# A minibinder against the N-terminal strand of an arginine repressor

The surface covered by the binder centred on the N-terminal strand of the arginine repressor from Planctomycetota bacterium and extended across a neighbouring helix to the C-terminal tail. In the starting design, a 94-residue minibinder, the first and fourth strands paired with either side of that target strand, while the second ran along the tail. All structures and binding effects described here were computed, not measured.

Target sequence: MFMRIMAILCAYPGSSTRSRTMPPDTTRRDQRLDALRGILASGNVRGQGELVDLLRGRGFTVTQSSVSRDLRALAVAKVRGAYRLPTDAAPDRLARLGEVLRDSVRGTVGAGANLLVVHTVVGMATRVGSLLDRSGWTEILGTVAGDDTLFVAVGSLRDRKRVGARLEQLGAAREMEHA

Starting binder: GFDVDLDPDLSPRDAAMAAIVVRELMENPRRLARLTPEAARVVLRRIARELRRQGFDDYDMRAGVGEWAGRPLAIFKFHQPGAAESVVFNVTFD

Predicted starting complex, target first:
Amino acid sequence: MFMRIMAILCAYPGSSTRSRTMPPDTTRRDQRLDALRGILASGNVRGQGELVDLLRGRGFTVTQSSVSRDLRALAVAKVRGAYRLPTDAAPDRLARLGEVLRDSVRGTVGAGANLLVVHTVVGMATRVGSLLDRSGWTEILGTVAGDDTLFVAVGSLRDRKRVGARLEQLGAAREMEHA
Amino acid sequence: GFDVDLDPDLSPRDAAMAAIVVRELMENPRRLARLTPEAARVVLRRIARELRRQGFDDYDMRAGVGEWAGRPLAIFKFHQPGAAESVVFNVTFD
């Protein structure tokens, strides 16, 4: 029996790409908006009262009207009864990527240190490549897609292994249980 | 046999946590090799107990089982509240 264990760093769904572009001295409003992004990224919040309760549970002083303003500031929409961040938000892009990976990827293989080769169902390589290019993962230098084969260029063996394991995690994980 | 590959960029605390997790995973590989949700749950509970005993009770700990490219795997996720990244363990068997 051969057990393979890979431990990798993955972006947490509640983390914000905005934190990488913001000044080091983050304000209390910015902290609240980041918390709100994290709550919405975890899914299925259906009412502003619930959002108020969740934010208060995290130590923020908020009202329903302040939460409503926050939702407008984040361009949040209600889709099928649940609040959603815009489609180009990192958590939403990762959820879509996971769905496509599960449906489309047949295998992956490393080619040296700098190339991850992804085999797809015919016609899906361009779609997978486009989603990876928009993922926000800085490890991906670029992609080239054929009909059923995608080359993912990376800067190092570490980055290749990270990207491969992230694809595996996003495409495989269906139900997660807490300790 | 075992093949263990840890991200070199883990913080000292995450690296210490990861060493404990790896040891727990290696103690009974046959149970986890069944790759069932129940096996993953049992292994997660053992890992969580040991991490809490050693002062790593500040992690959100999750586990699941899935399939990737026709092959089953187990996934264990560990996240400190406020961290930008989680430490994720992908476990496969030949």

Each round mutated the parent sequence, meaning the best design so far. Target residues are labelled as such, and all others belong to the binder.

## The acidic loop and its surroundings

Round 1 introduced D7→R/I75→E. D7, in the loop after the first strand, had formed a backbone hydrogen bond with target A7, leaned on target L9 and made a salt bridge with target R162. I75 had grazed target Q169, A172 and M176. The variant ranked far worse and was dropped. It could not be placed reliably on the target, so its contacts were unknown. An arginine facing target R162 would plausibly be repelled, though the new charge at 75 may also have mattered.

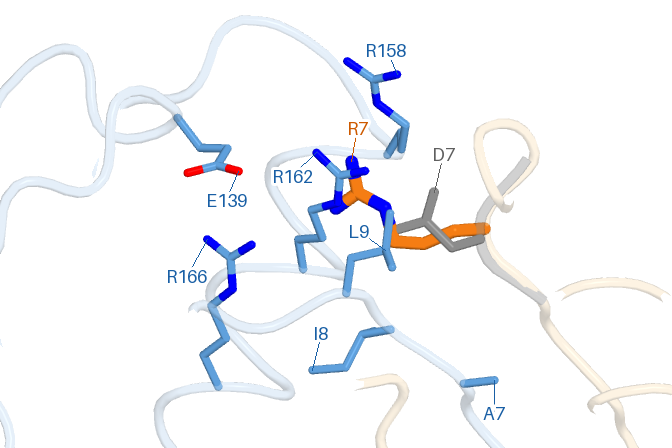
D7→R near target A7, L9, R158 and R162, with the variant laid onto the parent's pose (old side chain gray, new one orange, target residues blue). These views use one predicted model apiece and draw its polar contacts as dashes; the discussion ignores those that don't recur across predictions.

Round 2 combined D7→E/D60→N/V65→T/E85→R. Besides the contacts of D7, the parent had a hydrogen bond from D60 to target H178, a faint touch of V65 on target E175, and E85 against target L9 and C10. Predicted binding was reduced, and the parent stayed. E7 and R85 preserved the old contacts and T65 brushed target R174, but N60 had no stable partner. D9 also lost its salt bridge to target R162, and L73 and V88 lost contact with target E168 and Q169, respectively. These scattered losses may have added up.

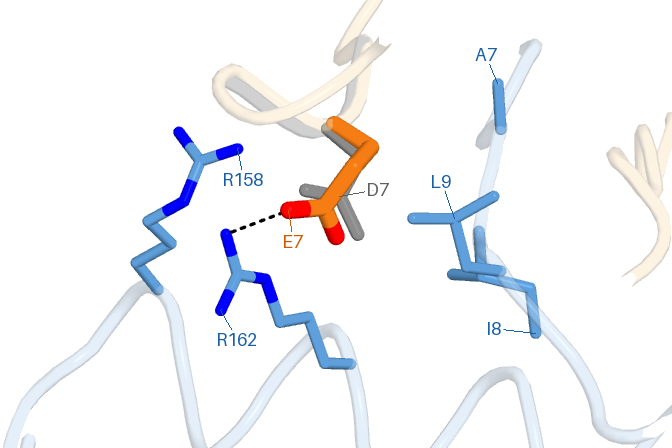
D7→E near target A7, L9, R158 and R162, with the old binder laid onto the new pose.

Round 3 brought L10→M/A16→R. L10 had rested against target L9 from the same loop, while A16, in the first helix, had no lasting target contact. This pair ranked better and became the parent sequence. M10 now lay against target A7, and R16 stayed off the interface. Flexible methionine may have fitted the strand more easily than branched leucine, but the two mutations were not separated.

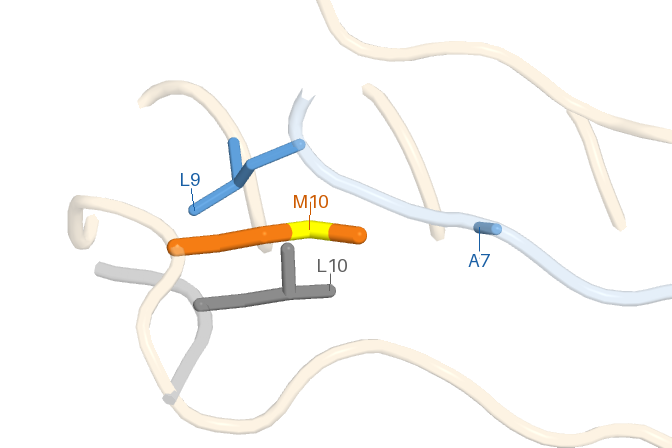
L10→M beside target A7 and L9.

## Helix contacts and the flanking strands

In round 4 the mutations were L32→I/L44→Y. L32 had skimmed target M3, and L44, in the second helix, had sat against target A179 at the tip of the tail. The design ranked worse and was set aside. I32 behaved much as before. Y44 added contact with target H178 and a hydrogen bond to the backbone of target A179, and R62 gained a bond to target H178, but D94 lost its salt bridge to target R4. Extra contacts with a probably mobile tail may have been worth less than that pairing.

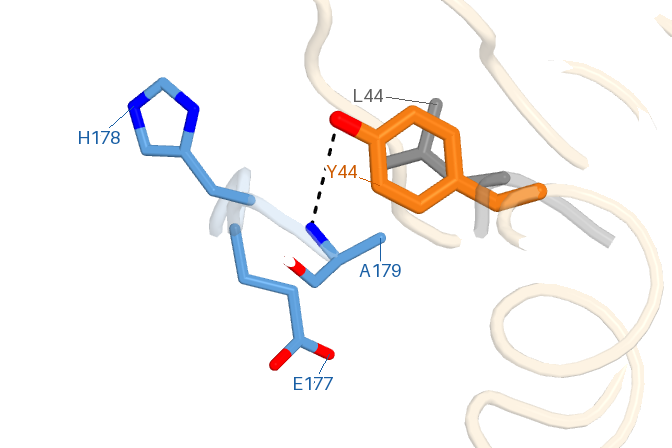
L44→Y beside target E177, H178 and A179.

Round 5 tested D3→E/D9→L/L25→I/A84→K. D3 had paired with the target strand and formed a salt bridge with target R4, and D9 had formed one with target R162. L25 had touched target I5, and A84 had bonded to the backbone of target Y12. The parent was kept, as predicted binding was reduced. E3 retained its contacts, I25 also reached target M3, and K84 added a backbone hydrogen bond to target S15. L9, however, merely lay against target R158. Removing an acid from this basic patch was a likely cost, though not an isolated one.

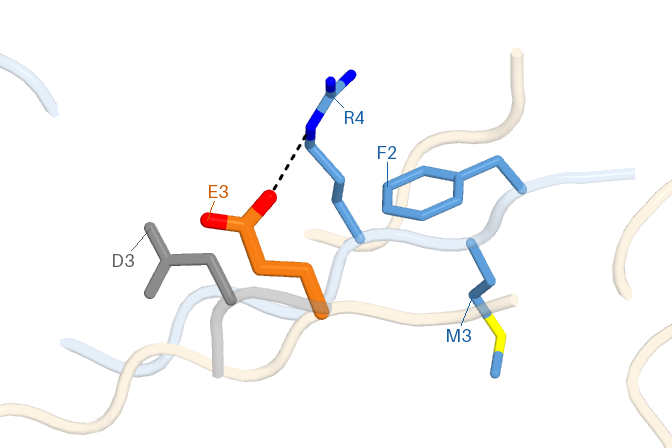
D3→E beside target F2, M3 and R4.

Round 6 changed two loop alanines with A69→G/A84→P. A69 had nestled against target R106, and A84 had its backbone bond to target Y12. The result ranked worse and was not carried forward. P84 kept that bond, whereas G69 hardly reached target R106. Glycine removed a methyl group and probably loosened the loop, making it the more apparent suspect.

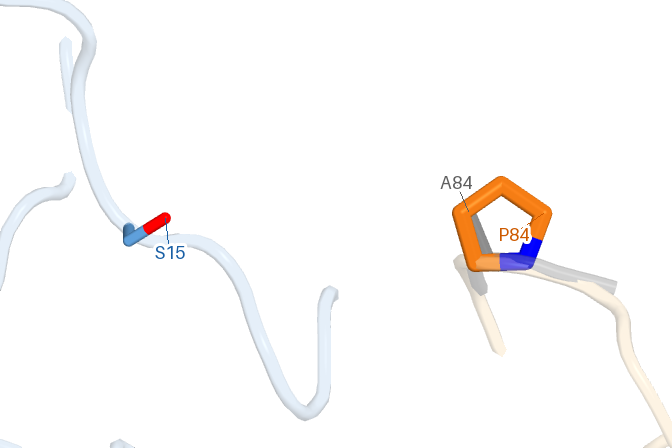
A84→P near target S15.

F2→M/D3→Y/E85→H/F89→W made up round 7. F2 had lain against target M3, D3 had been salt-bridged to target R4, E85 had touched target L9 and C10, and F89 had covered target A7. Predicted binding was reduced, so the parent stood. M2 and W89 both reached target I5, and H85 reached target A11. Yet neither Y3 nor D94 made a salt bridge with target R4, and V22 lost contact with target I5. The added bulk may have displaced existing packing while leaving the arginine without a countercharge.

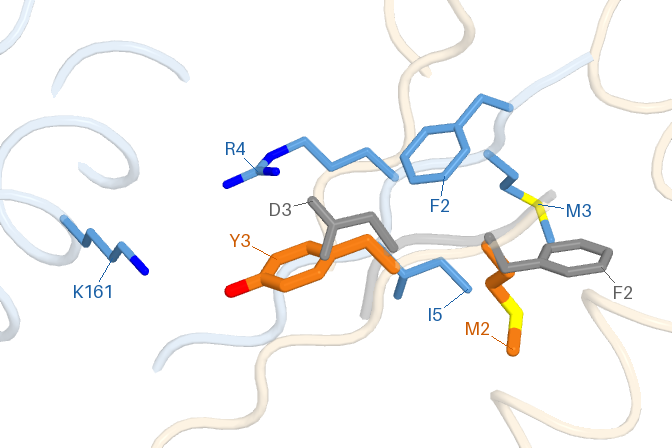
D3→Y and F2→M near target F2, M3, R4, I5 and K161.

Round 8 introduced P29→A/E67→P/A84→P/T92→S. P29 had contacted target M3, and E67 had just reached target G171 and A172. A84 and T92 had backbone bonds to target Y12 and R4, respectively. Predicted binding was improved, and all four mutations entered the parent sequence. A29 and S92 kept the old contacts, P67 settled against target R174, and P84 added a backbone hydrogen bond to target S15. Alanine may have suited the helix better than proline, and the new prolines may have stiffened their segments. A84→P had also appeared in round 6, so its own effect remained unclear.

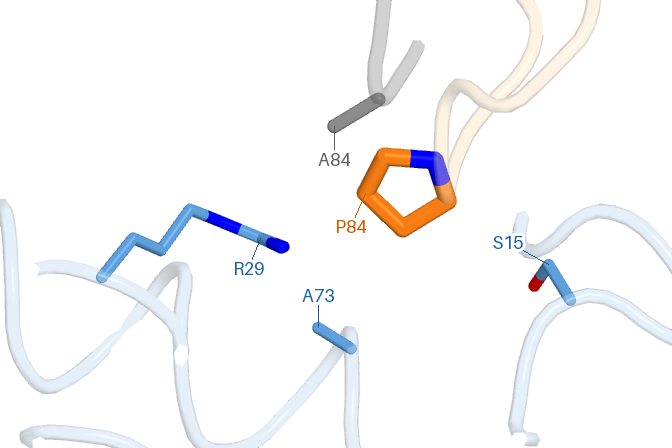
A84→P near target S15, R29 and A73.

## The strands beside the target's tail

Round 9 paired G66→F/H79→I. G66, in the second strand, had only light contact with target A172 and R174, while H79 had rested on target Y12. The variant ranked far worse and was discarded. F66 spread along target A172 through M176, but I79 no longer held target Y12. L73 also lost contact with target A172, and K77 its hydrogen bond to target Q169. A ring in the space left by glycine may have shifted the tail, and the lost tyrosine contact could have compounded this.

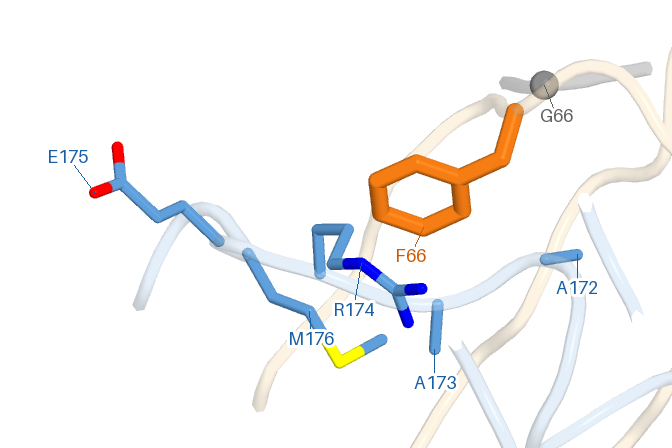
G66→F beside target A172 through M176.

Next came P67→F/S92→E in round 10. P67 had lain against target R174, and S92 had paired through its backbone with target R4. Predicted binding was sharply reduced, leaving the parent in place. F67 only skimmed target G171 and A172, and K77 again lost its bond to target Q169. E92 kept the backbone pairing but sat close to target E168. Repulsion between the acids, together with the lost proline contact, offered a plausible explanation.

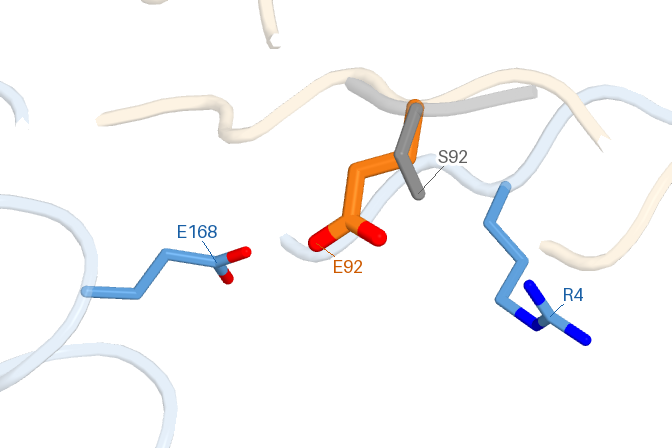
S92→E near target R4 and E168.

## The helices and the third strand

Round 11 made L35→G/Q54→R, in the loop between the helices and in the second helix. Neither old residue had a persistent target contact. The design ranked better and took over as the parent sequence. The new residues did not engage the target either. Elsewhere, D7 gained a hydrogen bond to the backbone of target L9, while M10 lost contact with target A7 and K77 its bond to target Q169. These shifts did not clearly explain the gain, which may have arisen within the binder's own fold.

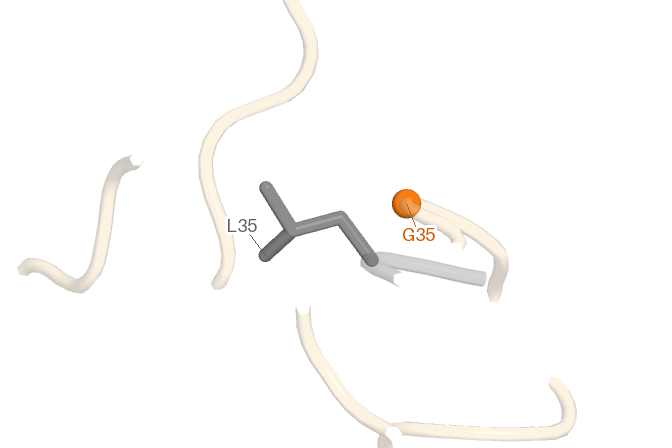
L35→G, with no target residue close enough to be drawn.

Round 12 applied M26→Q/K77→Q. M26 had been at the fringe of target M3 and I5, and K77, in the third strand, had leaned on target M176. With predicted binding improved, both mutations were carried forward. Q26 remained at the fringe, Q77 only grazed target Y12 and M176, and M61 lost its packing against target A179. The contacts did not account for the improvement.

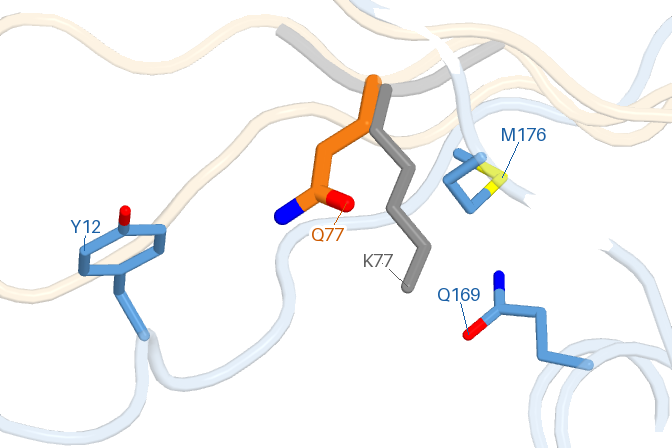
K77→Q near target Y12, Q169 and M176.

## Along the paired strands

Round 13 examined F2→W/D7→N. F2 had touched target M3. D7 had bonded to the backbones of target A7 and L9, lain against target I8 and L9, and kept its salt bridge to target R162. The pair ranked worse and was not kept. W2 still met target M3, but N7 retained only the bond to target A7 and the packing against target L9. Since asparagine is close to aspartate in size, the missing charge was the likelier cause.

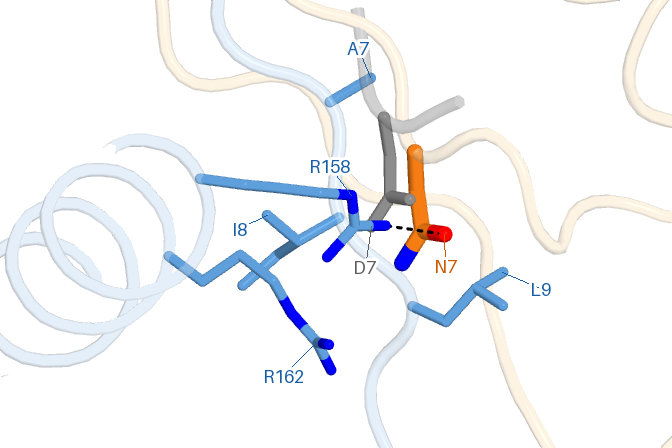
D7→N near target A7, I8, L9, R158 and R162.

In round 14, D14→N/A48→I/M61→A/P84→S were introduced together. D14 and A48 had lightly touched target L9 and A179, respectively, while M61 and P84 had backbone bonds to target A179 and Y12. This set ranked far worse, and the parent was retained. Both backbone bonds survived and I48 still grazed target A179, but N14 lost its slight contact. D7 lost its bond to target L9, and I75 shifted from target R174 to M176. Such modest changes hardly explained so large a drop, and disturbed packing inside the binder was one possibility.

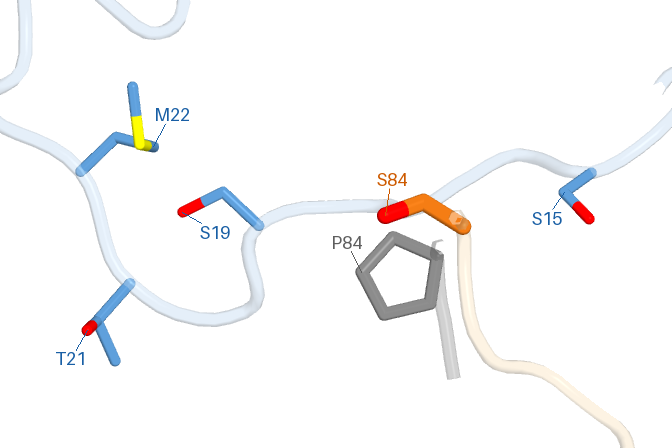
P84→S near target S15, S19, T21 and M22.

Round 15 tried G1→I/R30→Q. G1 had paired with the backbones of target M1 and M3, and R30 had marginal contact with target M1. Predicted binding was essentially unchanged, and the parent stayed. I1 kept the pairing and added contact with target F2, while Q30 remained marginal. Side chains at this end of the sheet seemed to matter little.

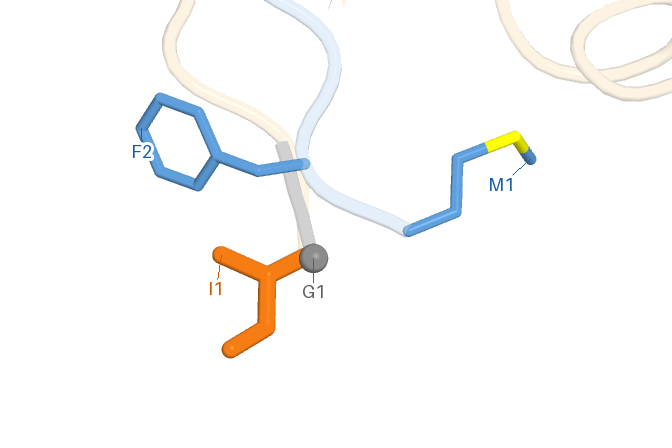
G1→I beside target M1 and F2.

Round 16 involved A48→G/S86→T. A48 had brushed target A179, and S86 had a backbone bond to target C10. The variant ranked worse and was dropped. T86 kept that bond, but G48 lost touch with the target. M10 and M61 gained packing, while D7 lost its bond to target L9. Glycine may have weakened the second helix, or the branched threonine may have nudged the strand pairing.

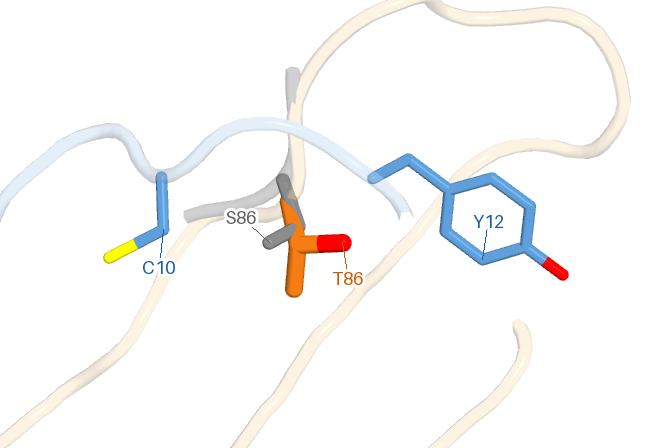
S86→T beside target C10 and Y12.

## What this target wants from a binder

The best design was the parent sequence from round 12, which also carried the mutations of rounds 3, 8 and 11. It ranked far better than the start, and its interface was predicted with confidence.

Final binder: GFDVDLDPDMSPRDARMAAIVVRELQENARRLARGTPEAARVVLRRIARELRRRGFDDYDMRAGVGPWAGRPLAIFQFHQPGAPESVVFNVSFD

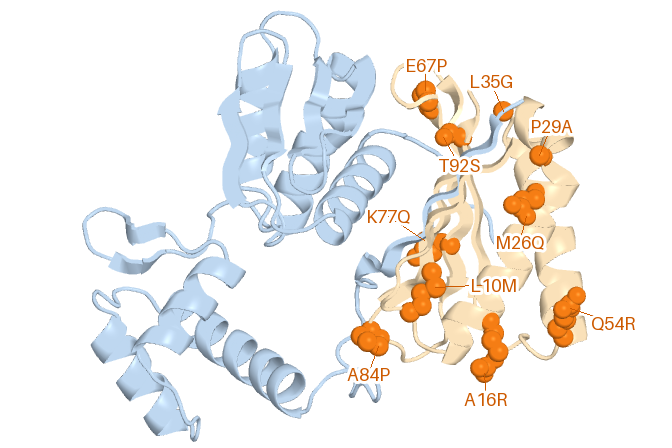
The final complex, with the target pale blue, the binder pale orange and side chains that differ from the start as orange spheres.

The predictions favored a binder that held the target's N-terminal strand from both sides, through the backbones of G1, D3, D5 and D7 and of P84, S86, V88, N90, S92 and D94. Nonpolar V4, V22, L25, F89, V91 and F93 covered target M3, I5 and A7. W68 lay against target L101, V105 and L167, N90 bonded to target E168 and Q169, and M61 and A63 paired with the tail. Many of these were never mutated, so their importance was inferred from the model.

Acids suited the basic patch, with D5 at target K161, D7 and D9 at target R162, and D94 at target R4. Every variant that replaced D3, D7 or D9 ranked worse, although always alongside other mutations. The predictions also favored small residues at 66 and 92, alanine at 69 and histidine against target Y12. They argued against an acid beside target E168, a positive charge facing target R162, and aromatic bulk at 44 or 66, where extra contact with the tail came with reduced predicted binding.